A threonine in a loop stands out in the binding site on ribonuclease VapC from Actinomycetes: the starting design, a 69-residue minibinder, meets it with both a helix and a strand. All structures and binding effects described here are model predictions, and none should be taken as an experimental finding.

Target sequence: MTDSTYLPDVNVLFAAHVTGHPHHDVALSWLRLTSRYATCGTTEHGMIRLLSNPAANPDVTTAQAMTALTALRSRRQHTFWRDDTSLAEPLVDTTRMVGHKQVTDFHLLNLAAHYNGVLVTLDGKLERALSPADRKHILTLQP

Starting binder sequence: MSEKEKLYEEAKELGKELVKKFGKNISIIWQILDDDLIVNIFAFKGGKVKVLKLKVNEENIKILRELVK

The predicted pose of the binder on its target:
Amino acid sequence: MTDSTYLPDVNVLFAAHVTGHPHHDVALSWLRLTSRYATCGTTEHGMIRLLSNPAANPDVTTAQAMTALTALRSRRQHTFWRDDTSLAEPLVDTTRMVGHKQVTDFHLLNLAAHYNGVLVTLDGKLERALSPADRKHILTLQP
Amino acid sequence: MSEKEKLYEEAKELGKELVKKFGKNISIIWQILDDDLIVNIFAFKGGKVKVLKLKVNEENIKILRELVK
């Protein structure tokens, strides 16, 4: 039996890297201690965008945000997952997708299902929306 | 809790104190490099941004403690 690989969503990555985020402590501790985690194109792009958003982090440049991503990618626990799945060919029950705001969440869940891993999120509403069969592919971090 | 973990918890608390003290004039971004935590402090002062990059260890925690004072 192999251990699952965890895919932290954009908000988990952002929270882990920024002092002042309400969930900073739990996200940083989880990311530091997890045995295997993945990033994908969607989560890496989102991380850079959020870290360099001047509304959130004045004076943090995209170059500095990319340095944080490079460090995250360099760890032995890290793997990269290509965003090569489609919700047009779902591995999860997409009839549970309520509206346009959940599209990225379901993409990441579908990607995690494809790689036989687990999406990690701070939003418990997503987990509650899923079919019972799909809940094995999600973990909601508790503060 | 190990001594390393106690040090990391203190560093996180000191980071929160810095953000509280300096508000919009500071941003603190963390990096996880191998088994180490690196804290990057971006301080805006006099129209310039100063960046302090500190590996969290017993020596550098003293720098964080002084910055909070």

That threonine is the target's Thr19. The binder's first strand pairs with the backbone there and at His17, while its side chains reach the target's Leu28, Val60 and Arg75. The binder's first helix lies by the target's Asp25, Leu28 and Arg32, and its other strands approach Asp59. Each trial alters the template, meaning the best design so far.

Trial 1 combines I32E and D35Y and is predicted to weaken binding severely. In the template, the binder's Ile32, on the first strand, rests against the target's Leu28, Leu31 and Arg75, while Asp35, in the following loop, grazes the target's Arg76 and Gln77. The variant has no reliable pose. A carboxylate among leucines is plausibly costly, but the tyrosine may share the blame.

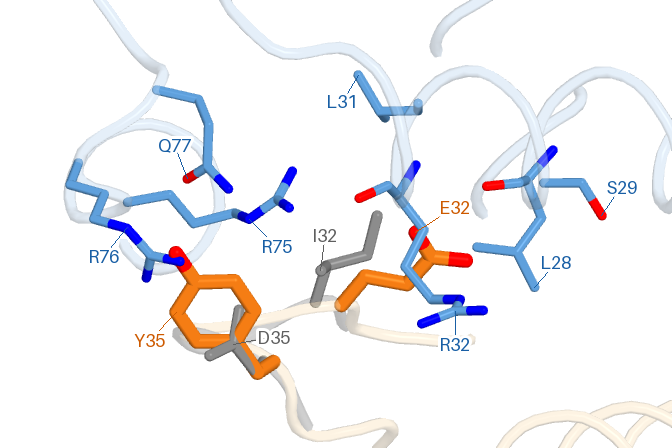
I32E and D35Y, laid onto the earlier design's pose near the target's Leu28, Leu31, Arg75 and Arg76, with old side chains gray, new ones orange and target residues blue. Throughout, dashed lines are the polar contacts of just the one model drawn; some don't hold up in repeat predictions, and the text doesn't count them.

Trial 2, I29Y with D34I, is predicted to be very damaging. The binder's Ile29, on the first strand, sits against the target's Leu51 and Val60, and loop residue Asp34 makes a backbone hydrogen bond to the target's Arg75. The variant cannot be placed with confidence. Tyrosine may be too bulky, or isoleucine may upset the loop.

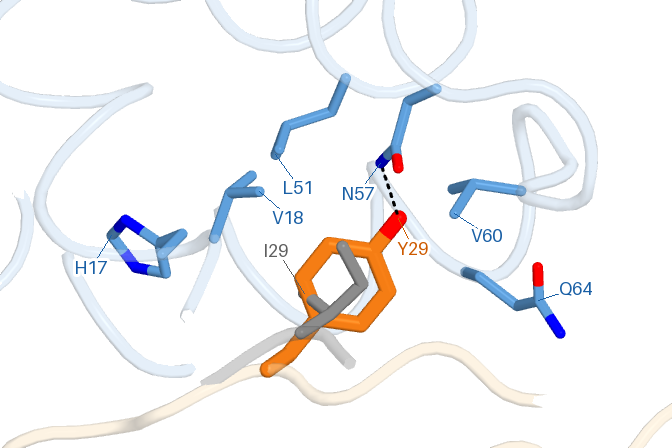
I29Y with the target's His17, Leu51 and Val60.

S27R, in trial 3, is predicted to weaken binding sharply. Early in the first strand, the binder's Ser27 touches the target's Asn57 and hydrogen-bonds to the backbone of Pro58. Arginine only leans on Pro58. The long, charged side chain may fit this loop poorly, though the contacts leave the size of the loss unexplained.

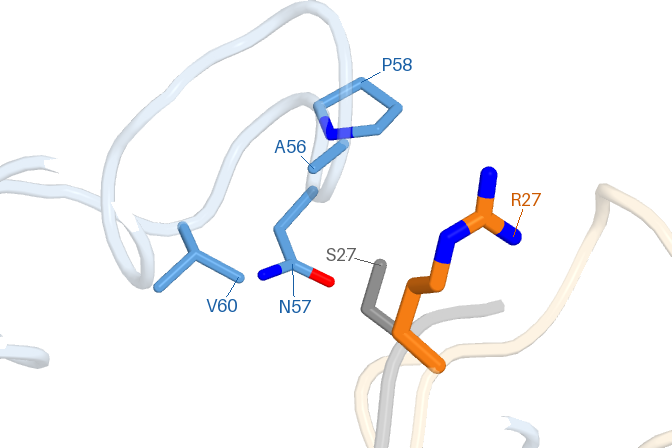
S27R beside the target's Asn57 and Pro58.

Trial 4 makes K12I, which is predicted to strengthen binding. On the binder's first helix, Lys12 lies against the target's Leu28 and hydrogen-bonds to Ser29. Isoleucine keeps only the leucine contact, and a fully nonpolar side chain probably suits it better. Elsewhere, the binder's Gln31 replaces Leu33 against the target's Ala71, Trp30 leaves the target's Leu28, and Asp34 loses its bond to the target's Arg75. K12I enters the template.

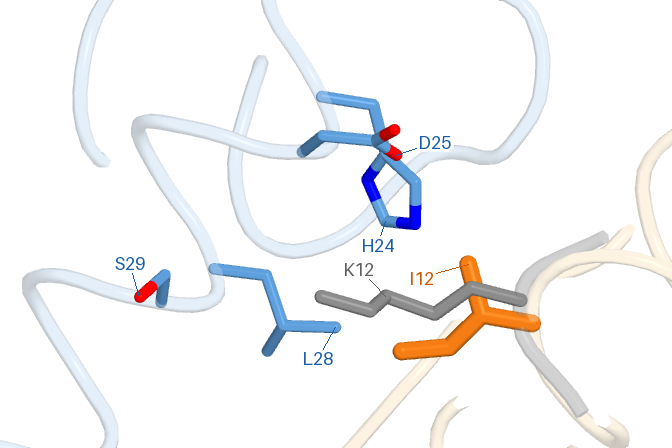
K12I with the target's Leu28 and Ser29.

In trial 5, E5G and I12L together are predicted to be highly damaging. Glycine removes the salt bridge from the binder's Glu5 to the target's Arg32, while Leu12 meets the target's Leu28 as isoleucine does. The lost charge pair and glycine's tendency to loosen a helix are likely causes, but an effect of leucine's different shape cannot be excluded.

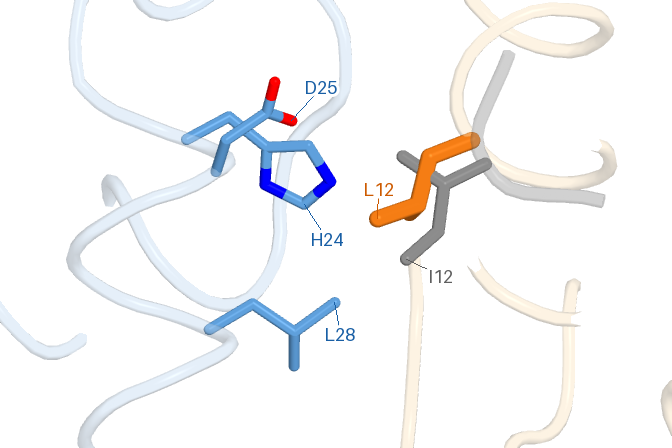
I12L near the target's His24, Asp25 and Leu28.

Trial 6 introduces I28P, and predicted binding falls steeply. The binder's Ile28, on the first strand, pairs backbone to backbone with the target's Thr19. Proline still touches that threonine and hydrogen-bonds to it, but the main-chain pairing is gone. Lacking an amide hydrogen, proline probably spoils the strand edge, and new contacts from the binder's Lys16 and Trp30 do not compensate.

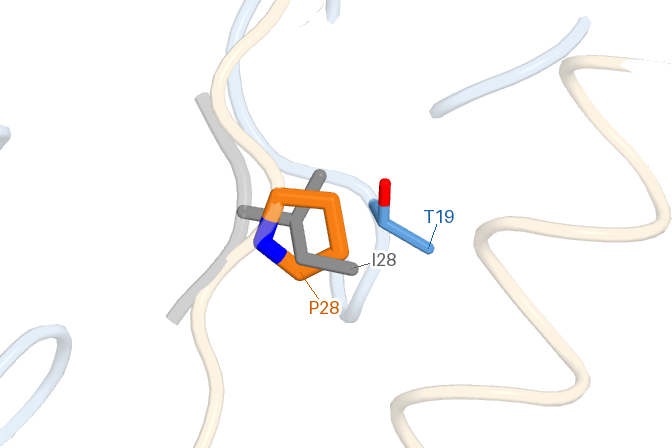
I28P next to the target's Thr19.

K53V, in trial 7, is predicted to be tolerated. Neither lysine nor valine at this position on the binder's third strand makes lasting contact with the target, which likely explains the indifference. The template keeps lysine.

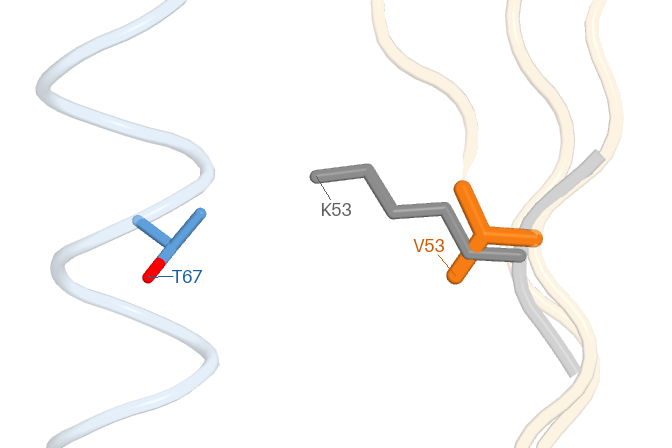
K53V and the target's Thr67.

Trial 8 pairs I29T with Q31H and is predicted to weaken binding greatly. The binder's Ile29 rests on the target's Val60, whereas threonine merely brushes His17, Val18 and Val60. Further along the strand, Gln31 meets the target's Ala68 and Ala71, and histidine keeps only Ala71. The binder's Trp30 and Ile32 also lose their packing on the target's His17 and Leu28, respectively. The whole strand seems less well seated, and either change could be responsible.

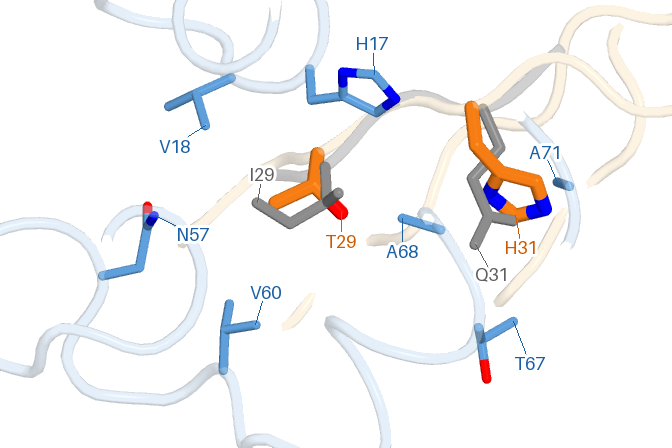
I29T and Q31H with the target's His17, Val60, Ala68 and Ala71.

Trial 9 tests I32M, which is predicted to be damaging. The binder's Ile32 contacts the target's Leu28, Leu31, Arg32 and Arg75, but methionine reaches only the arginines. The binder's Trp30 regains the target's Leu28 and Asp34 recovers its bond to Arg75, without making up the difference. Nonpolar character alone appears insufficient here, and isoleucine's compact, branched shape probably matters.

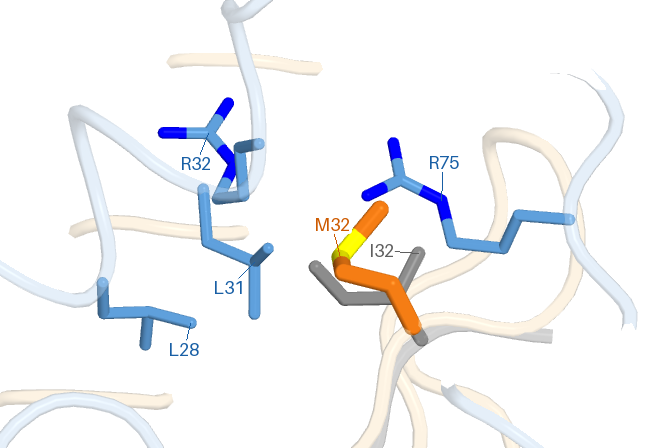
I32M among the target's Leu28, Leu31, Arg32 and Arg75.

With V49S, trial 10 leaves predicted binding about level. The binder's Val49, on the third strand, lies against the target's Asp59, which serine scarcely reaches. A nonpolar contact with a carboxylate presumably offers little to lose. Valine stays.

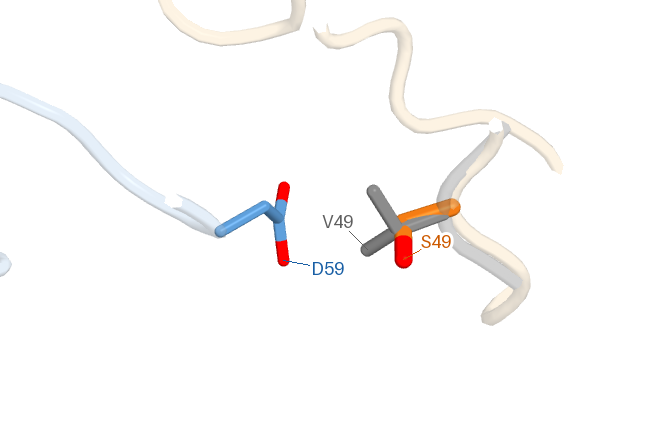
V49S beside the target's Asp59.

The change in trial 11, F44R, is predicted to be advantageous. On the binder's second strand, Phe44 sets its ring against the target's Asp59, and arginine turns that contact into a salt bridge. Complementary charge is the likely source of the gain, which comes even though the binder's Trp30 loses a hydrogen bond to the target's His24. F44R is carried forward.

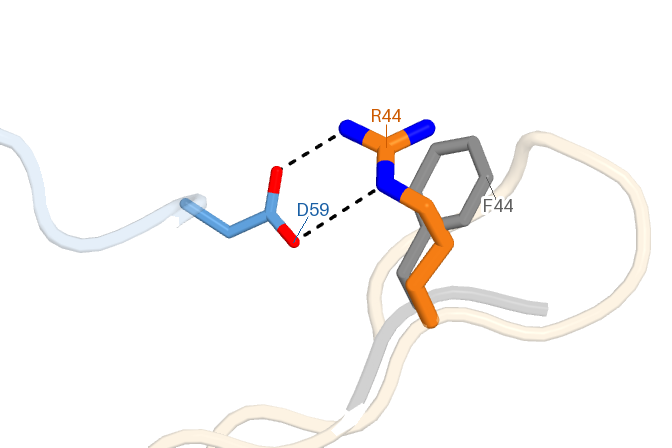
F44R and the target's Asp59.

Trial 12 brings Y8M and G15A, which together are predicted to strengthen binding. In the binder's first helix, Tyr8 lies on the target's Arg32, while methionine hardly touches it. Gly15 only skims the target's Thr19, but alanine settles against it, as does the binder's Lys16. The binder's Ile32 trades the target's Leu31 for Ala16 and His17, and Trp30 and Gln31 lose their packing on the target's His24 and Ala68, respectively. Alanine may fill a gap and steady the helix, but neither change is tested alone. Both join the template.

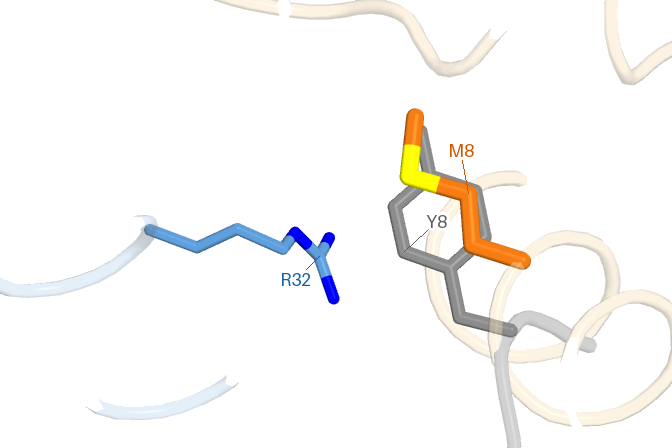
Y8M next to the target's Arg32.

F42A and V49S, in trial 13, are predicted to be tolerated. The binder's Phe42, on the second strand, spans the target's Asp59, Val60 and Gln64. Alanine retains only Asp59, which Ser49 also contacts in place of valine. The ring appears dispensable despite its reach, and the template is unchanged.

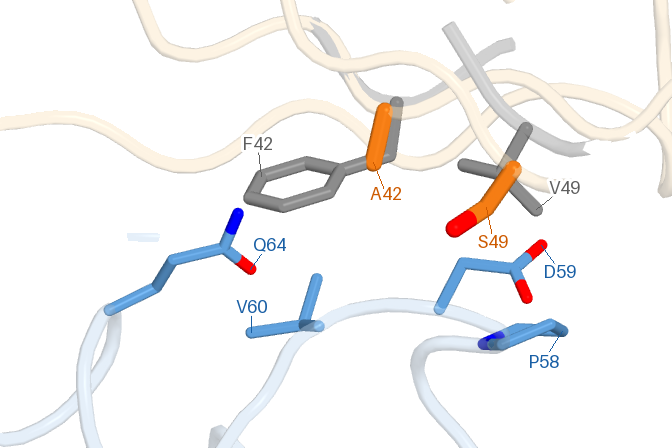
F42A and V49S near the target's Asp59, Val60 and Gln64.

Trial 14, L33F, makes little difference to predicted binding. Leucine and phenylalanine in this binder loop both rest on the target's Ala71. The binder's Asp34 gains a salt bridge with the target's Arg75, while Ile32 loses the target's Ala16, and these shifts may offset each other. Leucine is retained.

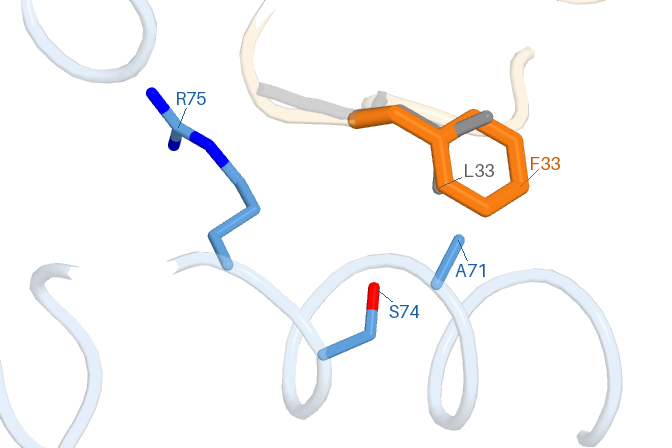
L33F with the target's Ala71, Ser74 and Arg75.

In trial 15, F42H is predicted to be neutral. The smaller, more polar ring keeps the target's Asp59 and Val60 and gives up Gln64. As with alanine, losing the glutamine contact seems to cost little. Phe42 remains in the template.

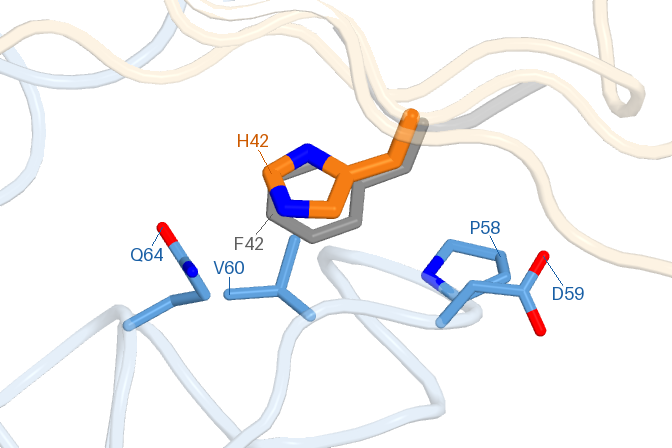
F42H beside the target's Asp59, Val60 and Gln64.

Trial 16 combines S27L and K53M, a pair predicted to be tolerated. The binder's Leu27 lacks serine's hydrogen bond to the target's Pro58, but keeps Asn57 and adds Val60. Met53 loses lysine's faint contact with the target's Thr67. The serine's bond therefore looks replaceable, and its loss alone is unlikely to explain the S27R result. Neither change is kept.

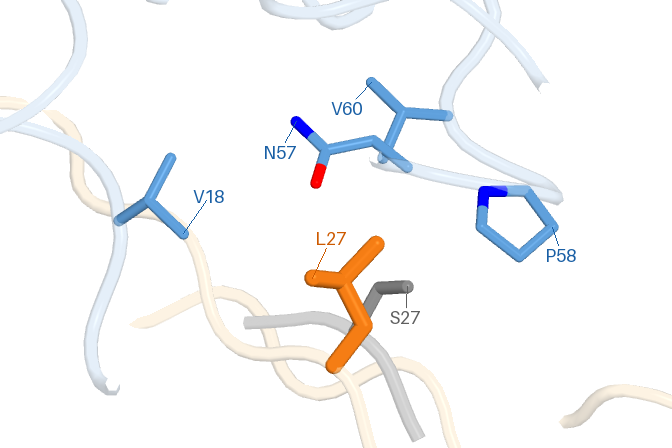
S27L with the target's Asn57, Pro58 and Val60.

I32R, in trial 17, is predicted to weaken binding drastically. The binder's Ile32 nestles against the target's Ala16, His17, Leu28 and Arg75. Arginine keeps only Arg75 of these and adds the target's Arg32, placing its positive charge beside theirs. Several neighboring contacts also shift. Repulsion probably compounds the loss of nonpolar packing seen with methionine.

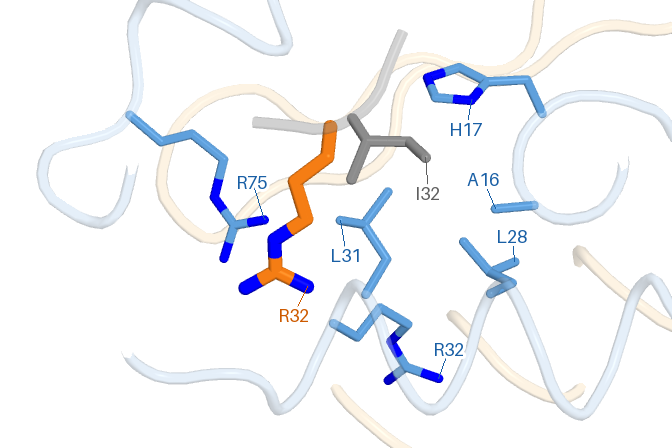
I32R among the target's Ala16, His17, Leu28, Arg32 and Arg75.

Trial 18 makes L33A, with no appreciable effect on predicted binding. Leucine rests on the target's Ala71, whereas alanine only grazes Ala71 and Arg75, and the binder's Gln31 also leaves Ala71. With larger and smaller residues both accepted, this loop position seems to contribute little. The template stands.

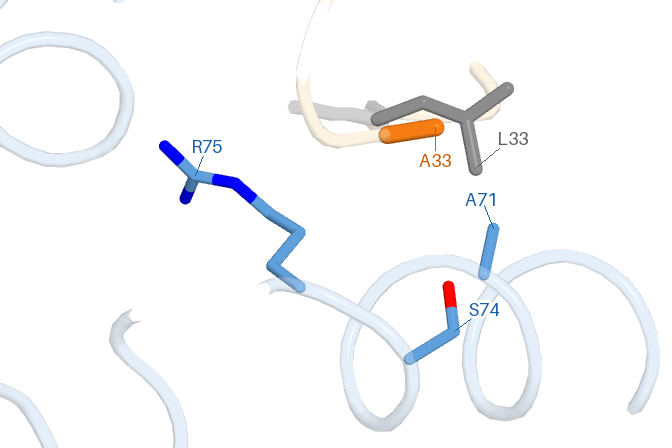
L33A near the target's Ala71 and Arg75.

In trial 19, V19S and S27Q are predicted to be tolerated. On the binder's first helix, Val19 contacts the target's Thr19, while serine just brushes Thr19 and Gly20. The binder's Gln27 lies along the target's Asn57, Pro58 and Asp59, exchanging serine's bond to Pro58 for hydrogen bonds to the backbone and side chain of Asp59. A gain at one position could mask a loss at the other. The pair is not adopted.

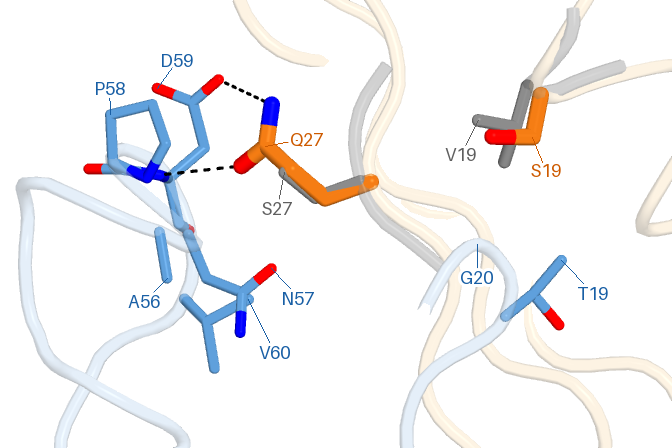
V19S and S27Q with the target's Thr19, Gly20, Asn57, Pro58 and Asp59.

The best design is the template from trial 12, carrying Y8M, K12I, G15A and F44R. It is predicted to bind far better than the starting design, and its interface is modelled with confidence.

Final binder sequence: MSEKEKLMEEAIELAKELVKKFGKNISIIWQILDDDLIVNIFARKGGKVKVLKLKVNEENIKILRELVK

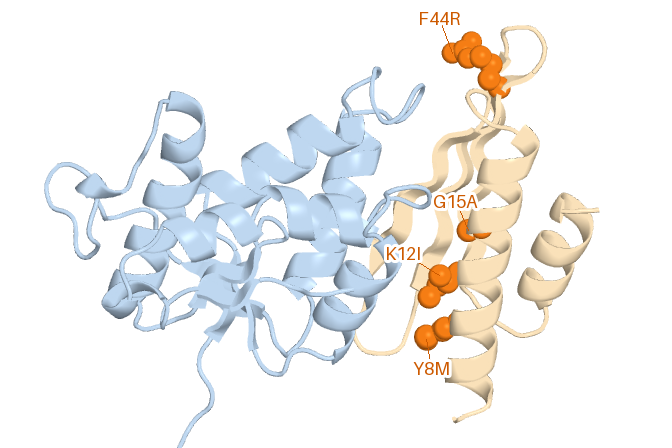
The whole final complex, with the target pale blue, the binder pale orange and side chains that differ from the start as orange spheres.

The predictions favor a binder whose first strand pairs with the target's backbone at Thr19 and His17, through binder positions 28 and 30. Trp30 is never varied, so the need for its ring is untested. Position 32 has the clearest side-chain preference, for a branched, nonpolar isoleucine against the target's Ala16, His17 and Leu28. Ile29 against the target's Val60 and Gln31 by Ala71 also look worth keeping, although both are altered only in paired changes.

Around that strand, the predictions favor isoleucine at binder position 12 against the target's Leu28, arginine at 44 opposite the target's Asp59, and, as a pair, Met8 with Ala15, the alanine lying on the target's Thr19. Position 27 accepts serine and, in paired changes, leucine or glutamine, all of which keep contact with the target's Asn57. Binder positions 33, 42, 49 and 53 are permissive. They argue against proline at 28, arginine at 27, and methionine or arginine at 32, with less certain warnings against glutamate at 32 and glycine at 5.